# Side-chain replacements in a nanobody against a HicB family antitoxin

The site on this type II toxin-antitoxin system HicB family antitoxin, from Micromonosporaceae, posed a problem of mixed chemistry. Acidic, basic and nonpolar side chains lay close together along a strand and a helix. A binder had to cover the nonpolar patches while compensating any charges it removed from water.

Target sequence: MKTYTAKARRSDGWWAISVPEIKGVHSQARRLGQVEAMARDAIALFLDVSPRSFKVQVDPELSEEVVDARLARAELIKAQQRADEATKRALRKLLAANLSVREAADLVGVSPGRVSQLVPSKKTAPSAKAMPKQGSRGKKGSAAATPRQPAGI

Starting nanobody: QVQLQESGGGLVQTGGSLRLSCKASGRTSDIYAMAWSRQAPGKQREFVASIRWSRDKTYYSGSVKGRFTVSRDNAKETVYLQMNDLKPEDSAVYYCAAGLNYLAIVLVEDFDYWGRGTQVTVSS

Computed backbone of the complex, before any changes:
Amino acid sequence: MKTYTAKARRSDGWWAISVPEIKGVHSQARRLGQVEAMARDAIALFLDVSPRSFKVQVDPELSEEVVDARLARAELIKAQQRADEATKRALRKLLAANLSVREAADLVGVSPGRVSQLVPSKKTAPSAKAMPKQGSRGKKGSAAATPRQPAGI
Amino acid sequence: QVQLQESGGGLVQTGGSLRLSCKASGRTSDIYAMAWSRQAPGKQREFVASIRWSRDKTYYSGSVKGRFTVSRDNAKETVYLQMNDLKPEDSAVYYCAAGLNYLAIVLVEDFDYWGRGTQVTVSS
């Protein structure tokens, strides 16, 4: 089954449609969501074939600014992930050094609730306050551990 | 329903060259674009290069532009990554990806299918 490209370019309030594989096929659509149907009708008419006998792949022209914005948004997501991992490492060290949840949160710049999300109970988490170690927490006189959902996600 | 298989990884010296291949199978008629990403130990997966399946429109990350070339052979349902002037910072597991619509350009999250990866190691 042959595939044709519906190349769409924004022009004067419309999407101007061309089909590079077929000389002379042009159409237009008011909205991007209409481009496939408009291109399909134009191709079928021009080639005198069933509109069901081929595929149409919509390809709107993206400016360099749009591509740059998408790249910048991807970098923001990666930076968020790096910050979360660095925050977890710092919080684990601070809590293992017997700082309170509030102290650790203040030093790293997150809320105490966020600390509990990132480092669930150290006795059930990795080795201190949140992950697998056992026989821990409250054994020698401290107040309650965080009862939060385990990190088993 | 698209399967991707990378090959061509290995050990190469700084300044050397290597060519990766990725064979697509399954419902390959649905593919809009193919891409390469990479992930070094302890780092996030990052976009490397992409190519439109139906034509030779390509995009590159800044770190590889001018050194790497992505290309395709639609008859073999294969995309290639030619890597020249390799540097130690290029060492990573390289992943092939396929995207199903025009949003699949440069964002890792916009690609729908992923291969298992092939290791590239660049020695000093």

All structures and binding outcomes here were computed, not measured. Numbering runs sequentially along each chain rather than by an antibody scheme, and CDR1 to CDR3 are the nanobody's binding loops. Each mutant was made from and compared with the best design so far, and only predicted improvements were carried forward.

## 1. Positions 52, 105 and 110

Arginine 52 to proline in CDR2, with isoleucine 105 to proline and aspartate 110 to glutamate in CDR3, gave a mutant predicted to bind worse. The original residues had contacted the target's Asp59, Leu62 and Arg70, respectively, but the mutant could not be placed reliably. Proline lacks charge and constrains the backbone, although no single replacement could be blamed.

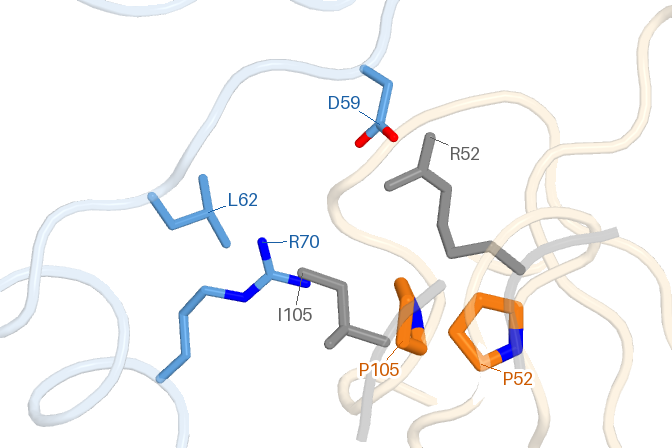
Arginine 52 and isoleucine 105 to proline near target Asp59, Leu62 and Arg70, with old side chains gray, new ones orange and target residues blue. Only one of the repeated predictions is pictured each time, with dashes for its possible hydrogen bonds; only those that persist from model to model count as bonds in the text.

## 2. Position 52

With arginine 52 to glutamate alone, the nanobody was predicted to bind worse. Arg52 had formed a salt bridge with the target's Asp59, and without it the binding geometry was uncertain. Charge reversal probably turned an attraction into a repulsion.

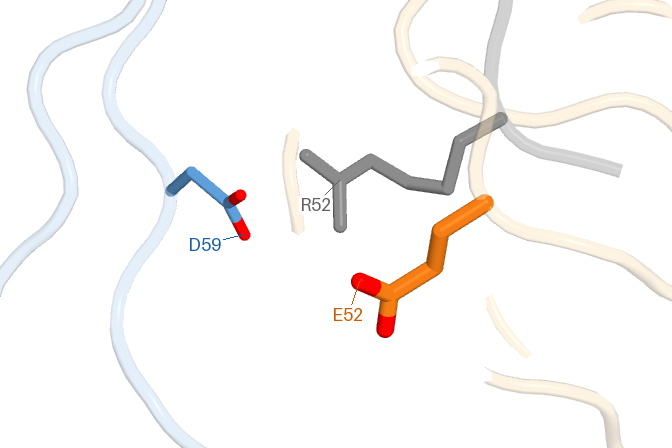
Arginine 52 to glutamate beside target Asp59.

## 3. Position 102

Predicted binding worsened with tyrosine 102 to arginine in CDR3. The ring had rested against the target's Leu32 and Pro60, a nonpolar patch that presumably suited a flexible, charged chain poorly. No dependable arrangement emerged for the mutant.

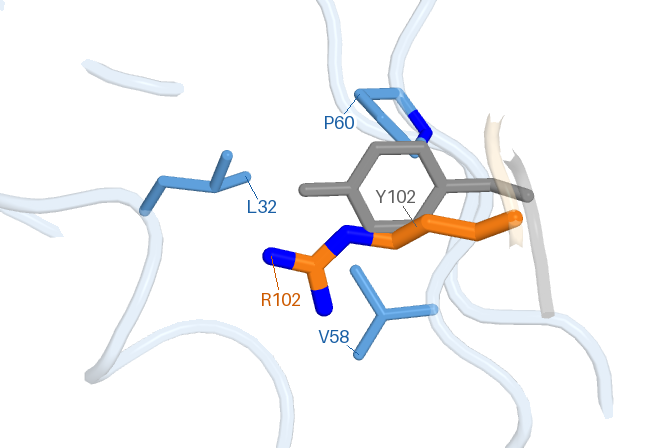
Tyrosine 102 to arginine near target Leu32, Val58 and Pro60.

## 4. Position 30

Aspartate 30 to glutamate, in CDR1, left predicted binding about the same. Both acids paired with the target's Lys55, whose flexibility may have accommodated the extra methylene. The nanobody's Arg27 also came near that lysine, bringing like charges together.

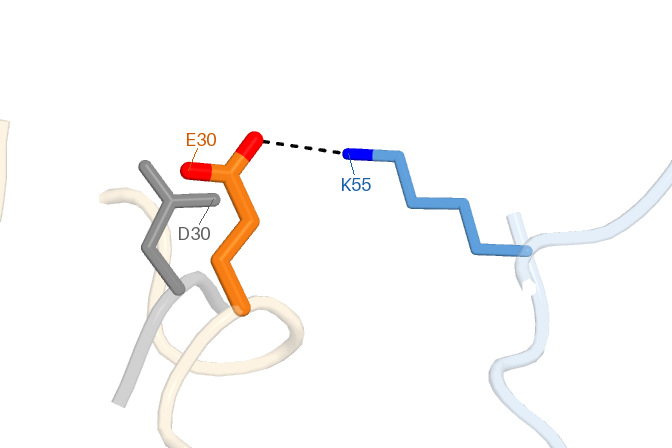
Aspartate 30 to glutamate beside target Lys55.

## 5. Position 102

The tyrosine 102 to isoleucine mutant was predicted to bind worse, and its placement was unreliable. Since arginine had also fared poorly, the target's Leu32 and Pro60 seemed to favor a broad, flat ring, for which hydrophobicity alone was no substitute.

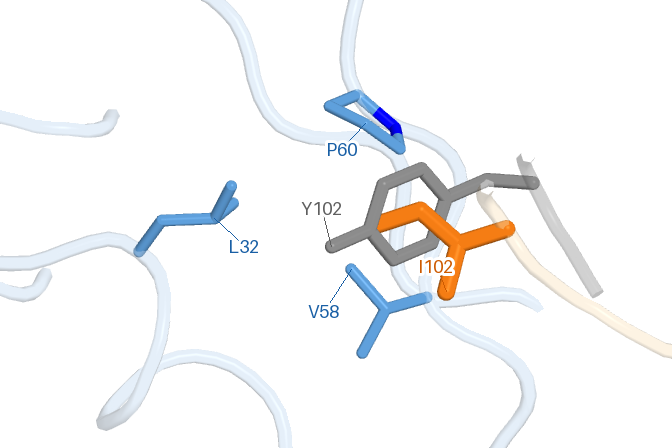
Tyrosine 102 to isoleucine near target Leu32, Val58 and Pro60.

## 6. Positions 105, 106 and 112

Isoleucine 105 to leucine, valine 106 to threonine and aspartate 112 to asparagine, all in CDR3, gave a mutant predicted to bind better. All three were retained.

Leu105 preserved the contact with the target's Leu62 and also reached Arg70. Thr106, shaped like valine but bearing a hydroxyl, stayed against Leu71 and added a hydrogen bond to the Arg70 backbone. Position 112 made no lasting contact in either form, while framework Gln44 gained a hydrogen bond to the target's Gln81. The credit could not be apportioned.

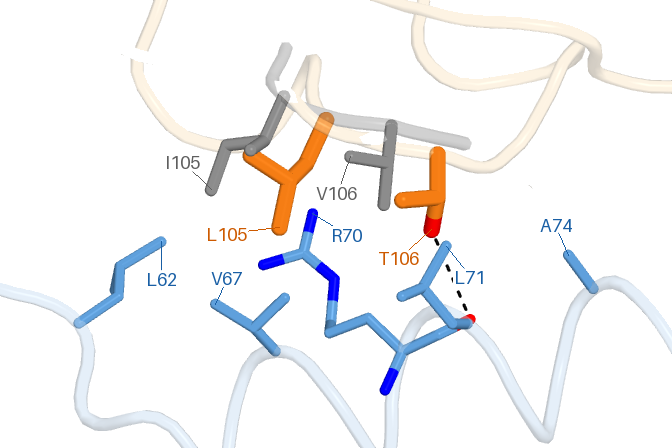
Valine 106 to threonine and isoleucine 105 to leucine near target Leu62, Val67, Arg70, Leu71 and Ala74.

## 7. Position 110

Aspartate 110 to glutamate, now on its own, improved predicted binding and was kept. The salt bridge to the target's Arg70 persisted, and the longer side chain may have let the loop settle differently. The nanobody's Thr106 exchanged its Arg70 and Leu71 contacts for Ala74, and its Ser61 gained a hydrogen bond to Lys78. The first mutant had contained this replacement too, a reminder that a combination can conceal a useful change.

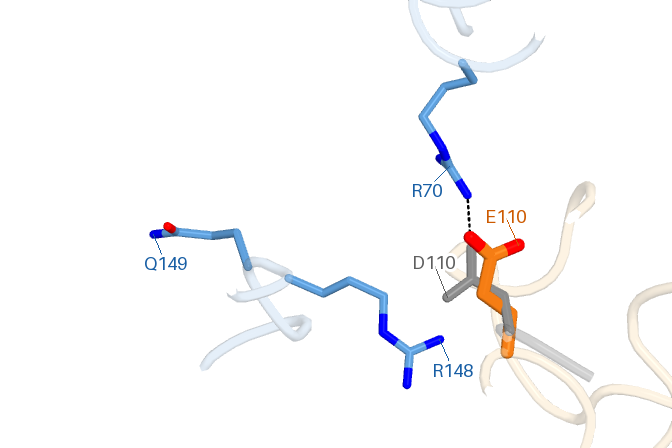
Aspartate 110 to glutamate with target Arg70, Arg148 and Gln149.

## 8. Position 112

Reverting asparagine 112 to aspartate made essentially no difference to predicted binding, so asparagine stayed. Neither residue engaged the target steadily, suggesting that the earlier triple mutant owed its gain to position 105, 106 or both.

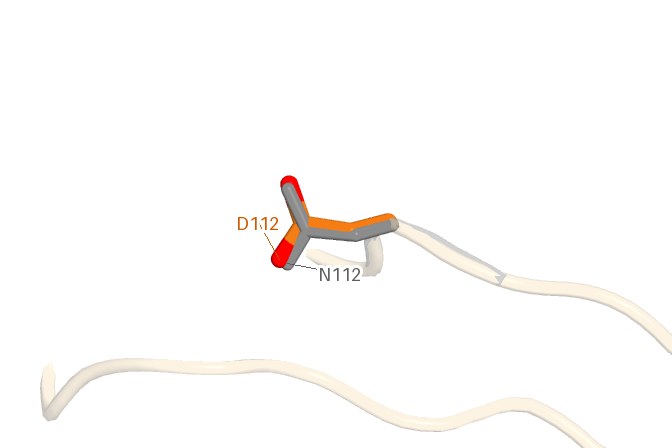
Asparagine 112 to aspartate, with no target residue close enough to draw.

## 9. Positions 52, 100 and 105

A mutant combining arginine 52 to leucine, leucine 100 to lysine and leucine 105 to proline was predicted to bind far worse. Arg52 had paired with the target's Asp59, Leu100 in CDR3 had only grazed Gln57, and Leu105 had lain against Arg70. No credible complex formed in the prediction. Lost charge, added charge or a constrained backbone could each have contributed.

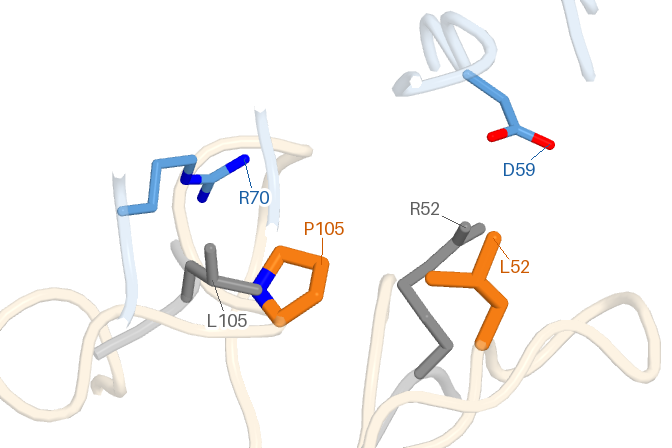
Leucine 105 to proline and arginine 52 to leucine near target Asp59 and Arg70.

## 10. Position 102

When tyrosine 102 to isoleucine was repeated in the current background, predicted binding was far worse. The ring by then covered the target's Val58 as well as Leu32 and Pro60, an area that the smaller, branched side chain probably could not span. The mutant's position was again unresolved.

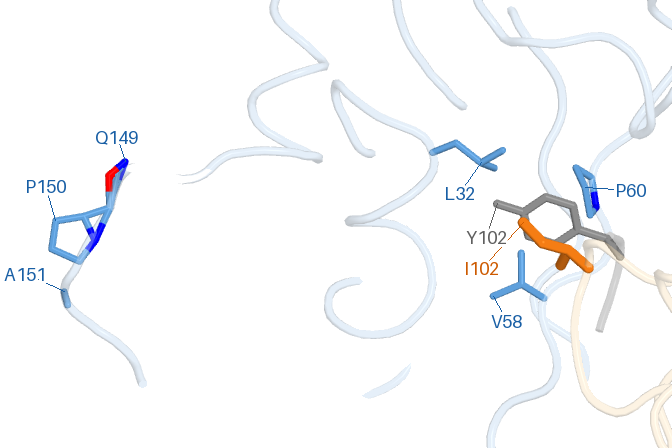
Tyrosine 102 to isoleucine with target Leu32, Val58, Pro60, Gln149, Pro150 and Ala151.

## 11. Position 105

Leucine 105 to histidine yielded a nanobody predicted to bind far worse, with no trustworthy placement. Leucine had leaned on the target's Arg70, whose side chain has a nonpolar stem. Isoleucine had also been accommodated here, so an aliphatic chain apparently fitted better than a polar ring.

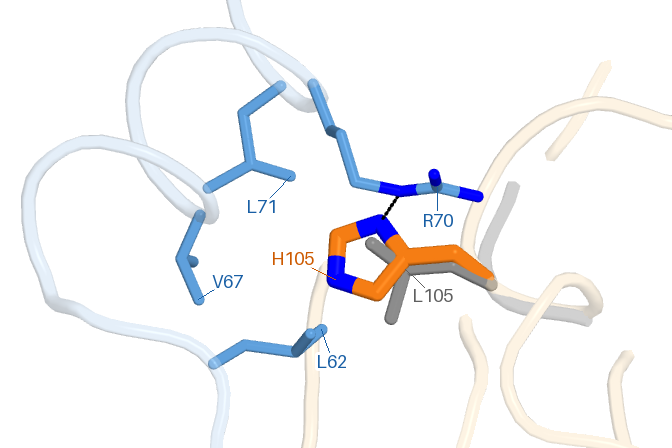
Leucine 105 to histidine near target Leu62, Val67, Arg70 and Leu71.

## 12. Position 53

After tryptophan 53 to leucine in CDR2, the nanobody was predicted to bind far better, and the replacement was adopted. Neither side chain held a steady target contact, so the effect appeared indirect.

Neighboring Arg52 gained a hydrogen bond to the target's Pro60 backbone and a contact with Leu62, while Arg55 no longer sat near the like charge of Lys7. Framework Gln44 added a backbone hydrogen bond with Glu85, although Ser61 lost its bond to Lys78. Removing the bulky indole may have allowed CDR2 to seat more favorably.

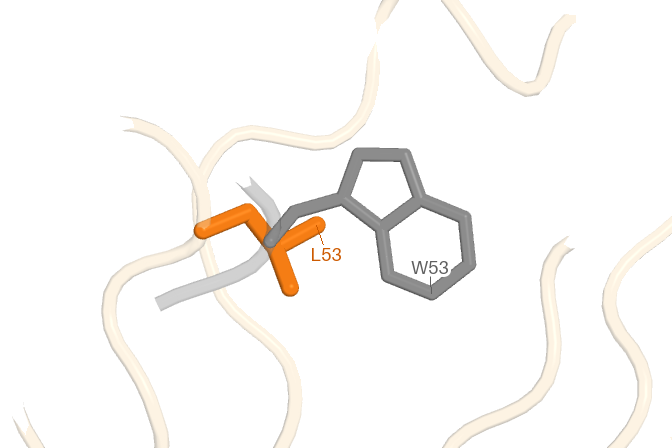
Tryptophan 53 to leucine, with no target residue near enough to show.

## 13. Position 27

Arginine 27 to proline, in CDR1, was about neutral for predicted binding and was not kept. It removed a positive charge near the target's Lys55, but the nanobody shifted and its Gln44 lost the bond to Glu85. These effects may have offset each other.

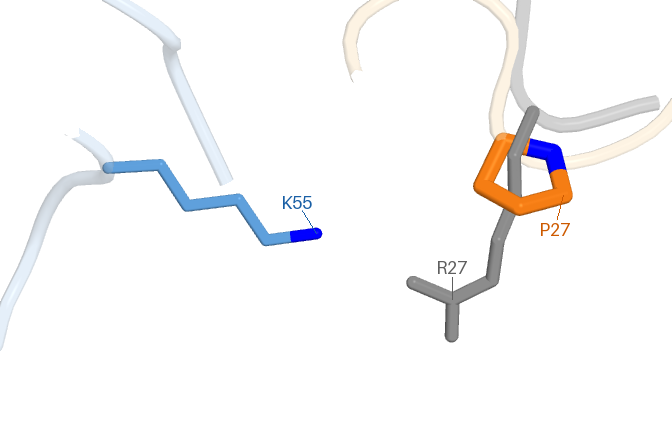
Arginine 27 to proline near target Lys55.

## 14. Position 55

The arginine 55 to histidine mutant, altered in CDR2, was predicted to bind worse. Arginine had made a salt bridge to the target's Asp59, hydrogen-bonded to its backbone, and lain against both Asp59 and Glu61. Histidine, shorter and mostly uncharged, managed only hydrogen bonding to Asp59. Framework Lys43 and Gln44 also lost contact with the target's Glu85.

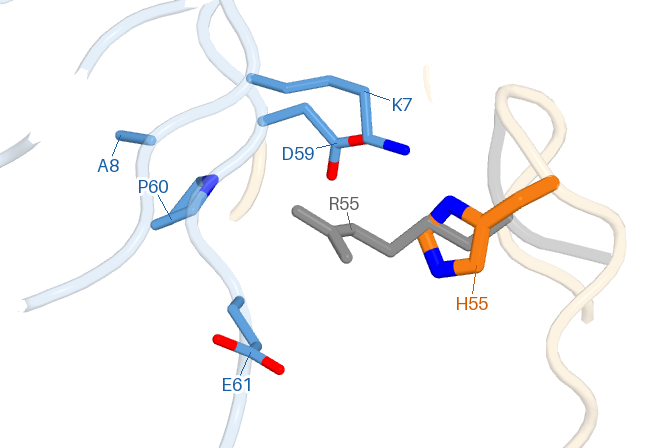
Arginine 55 to histidine near target Lys7, Ala8, Asp59, Pro60 and Glu61.

## 15. Position 109

Predicted binding was essentially unchanged by glutamate 109 to aspartate in CDR3, and glutamate remained. Neither acid touched the target consistently. The bond between the nanobody's Gln44 and the target's Glu85 disappeared again, apparently at little cost.

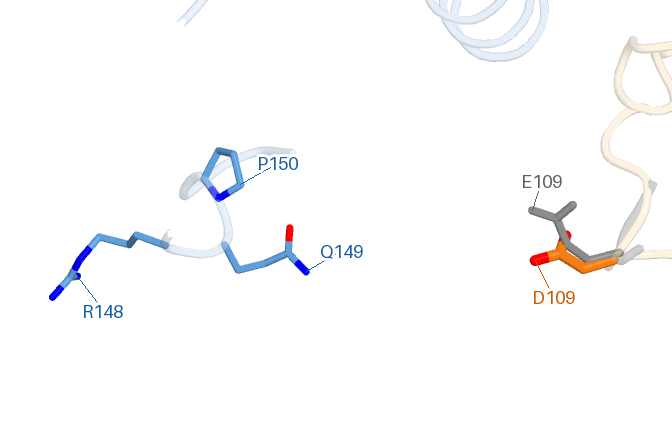
Glutamate 109 to aspartate with target Arg148, Gln149 and Pro150.

## 16. Position 55

With arginine 55 to lysine, predicted binding was worse despite the conserved charge. The contacts with the target's Asp59 and Glu61 vanished, and the new amine lay near the positive Lys7. Together with the histidine result, this suggested a need for arginine's reach and its flat guanidinium group, which donates several hydrogen bonds at once.

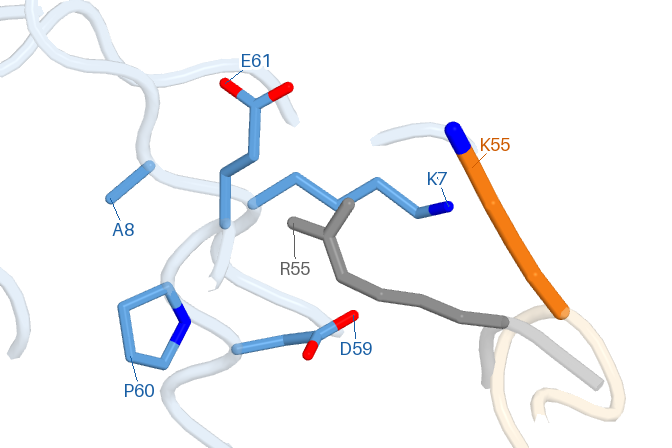
Arginine 55 to lysine near target Lys7, Ala8, Asp59, Pro60 and Glu61.

## What the predictions favored

The best design was mutant 12, carrying Leu53, Leu105, Thr106, Glu110 and Asn112. It was predicted to bind far better than the starting nanobody, through a confidently modelled interface.

Final nanobody: QVQLQESGGGLVQTGGSLRLSCKASGRTSDIYAMAWSRQAPGKQREFVASIRLSRDKTYYSGSVKGRFTVSRDNAKETVYLQMNDLKPEDSAVYYCAAGLNYLALTLVEEFNYWGRGTQVTVSS

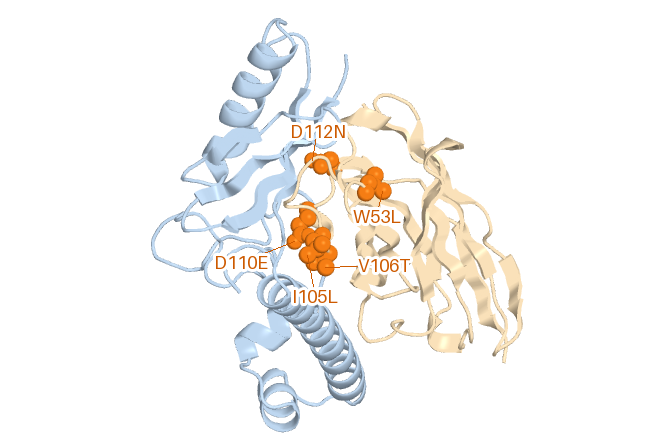
The final complex, with the target pale blue, the nanobody pale orange and side chains that differ from the start as orange spheres.

Along the target's strand, the predictions favored arginines at nanobody positions 52 and 55 converging on Asp59, which also accepted hydrogen bonds from the nanobody's Tyr32 and Ser54. They preferred leucine to tryptophan at 53, tyrosine at 102 over the target's Leu32, Val58 and Pro60, and accepted either acid at 30 opposite Lys55.

On the helix, the target's Arg70 was best met by an aliphatic residue at 105 and glutamate at 110. The nanobody's Thr106 and Leu107 covered Ala74, and framework contacts extended the interface to Glu85. Positions 27, 109 and 112 tolerated the replacements tried.

The predictions argued against reversing the charge at 52, substituting lysine or histidine at 55, losing the ring at 102, or placing a polar ring at 105. Prolines at 52 and 105 were also suspect, although they were tested only in combinations.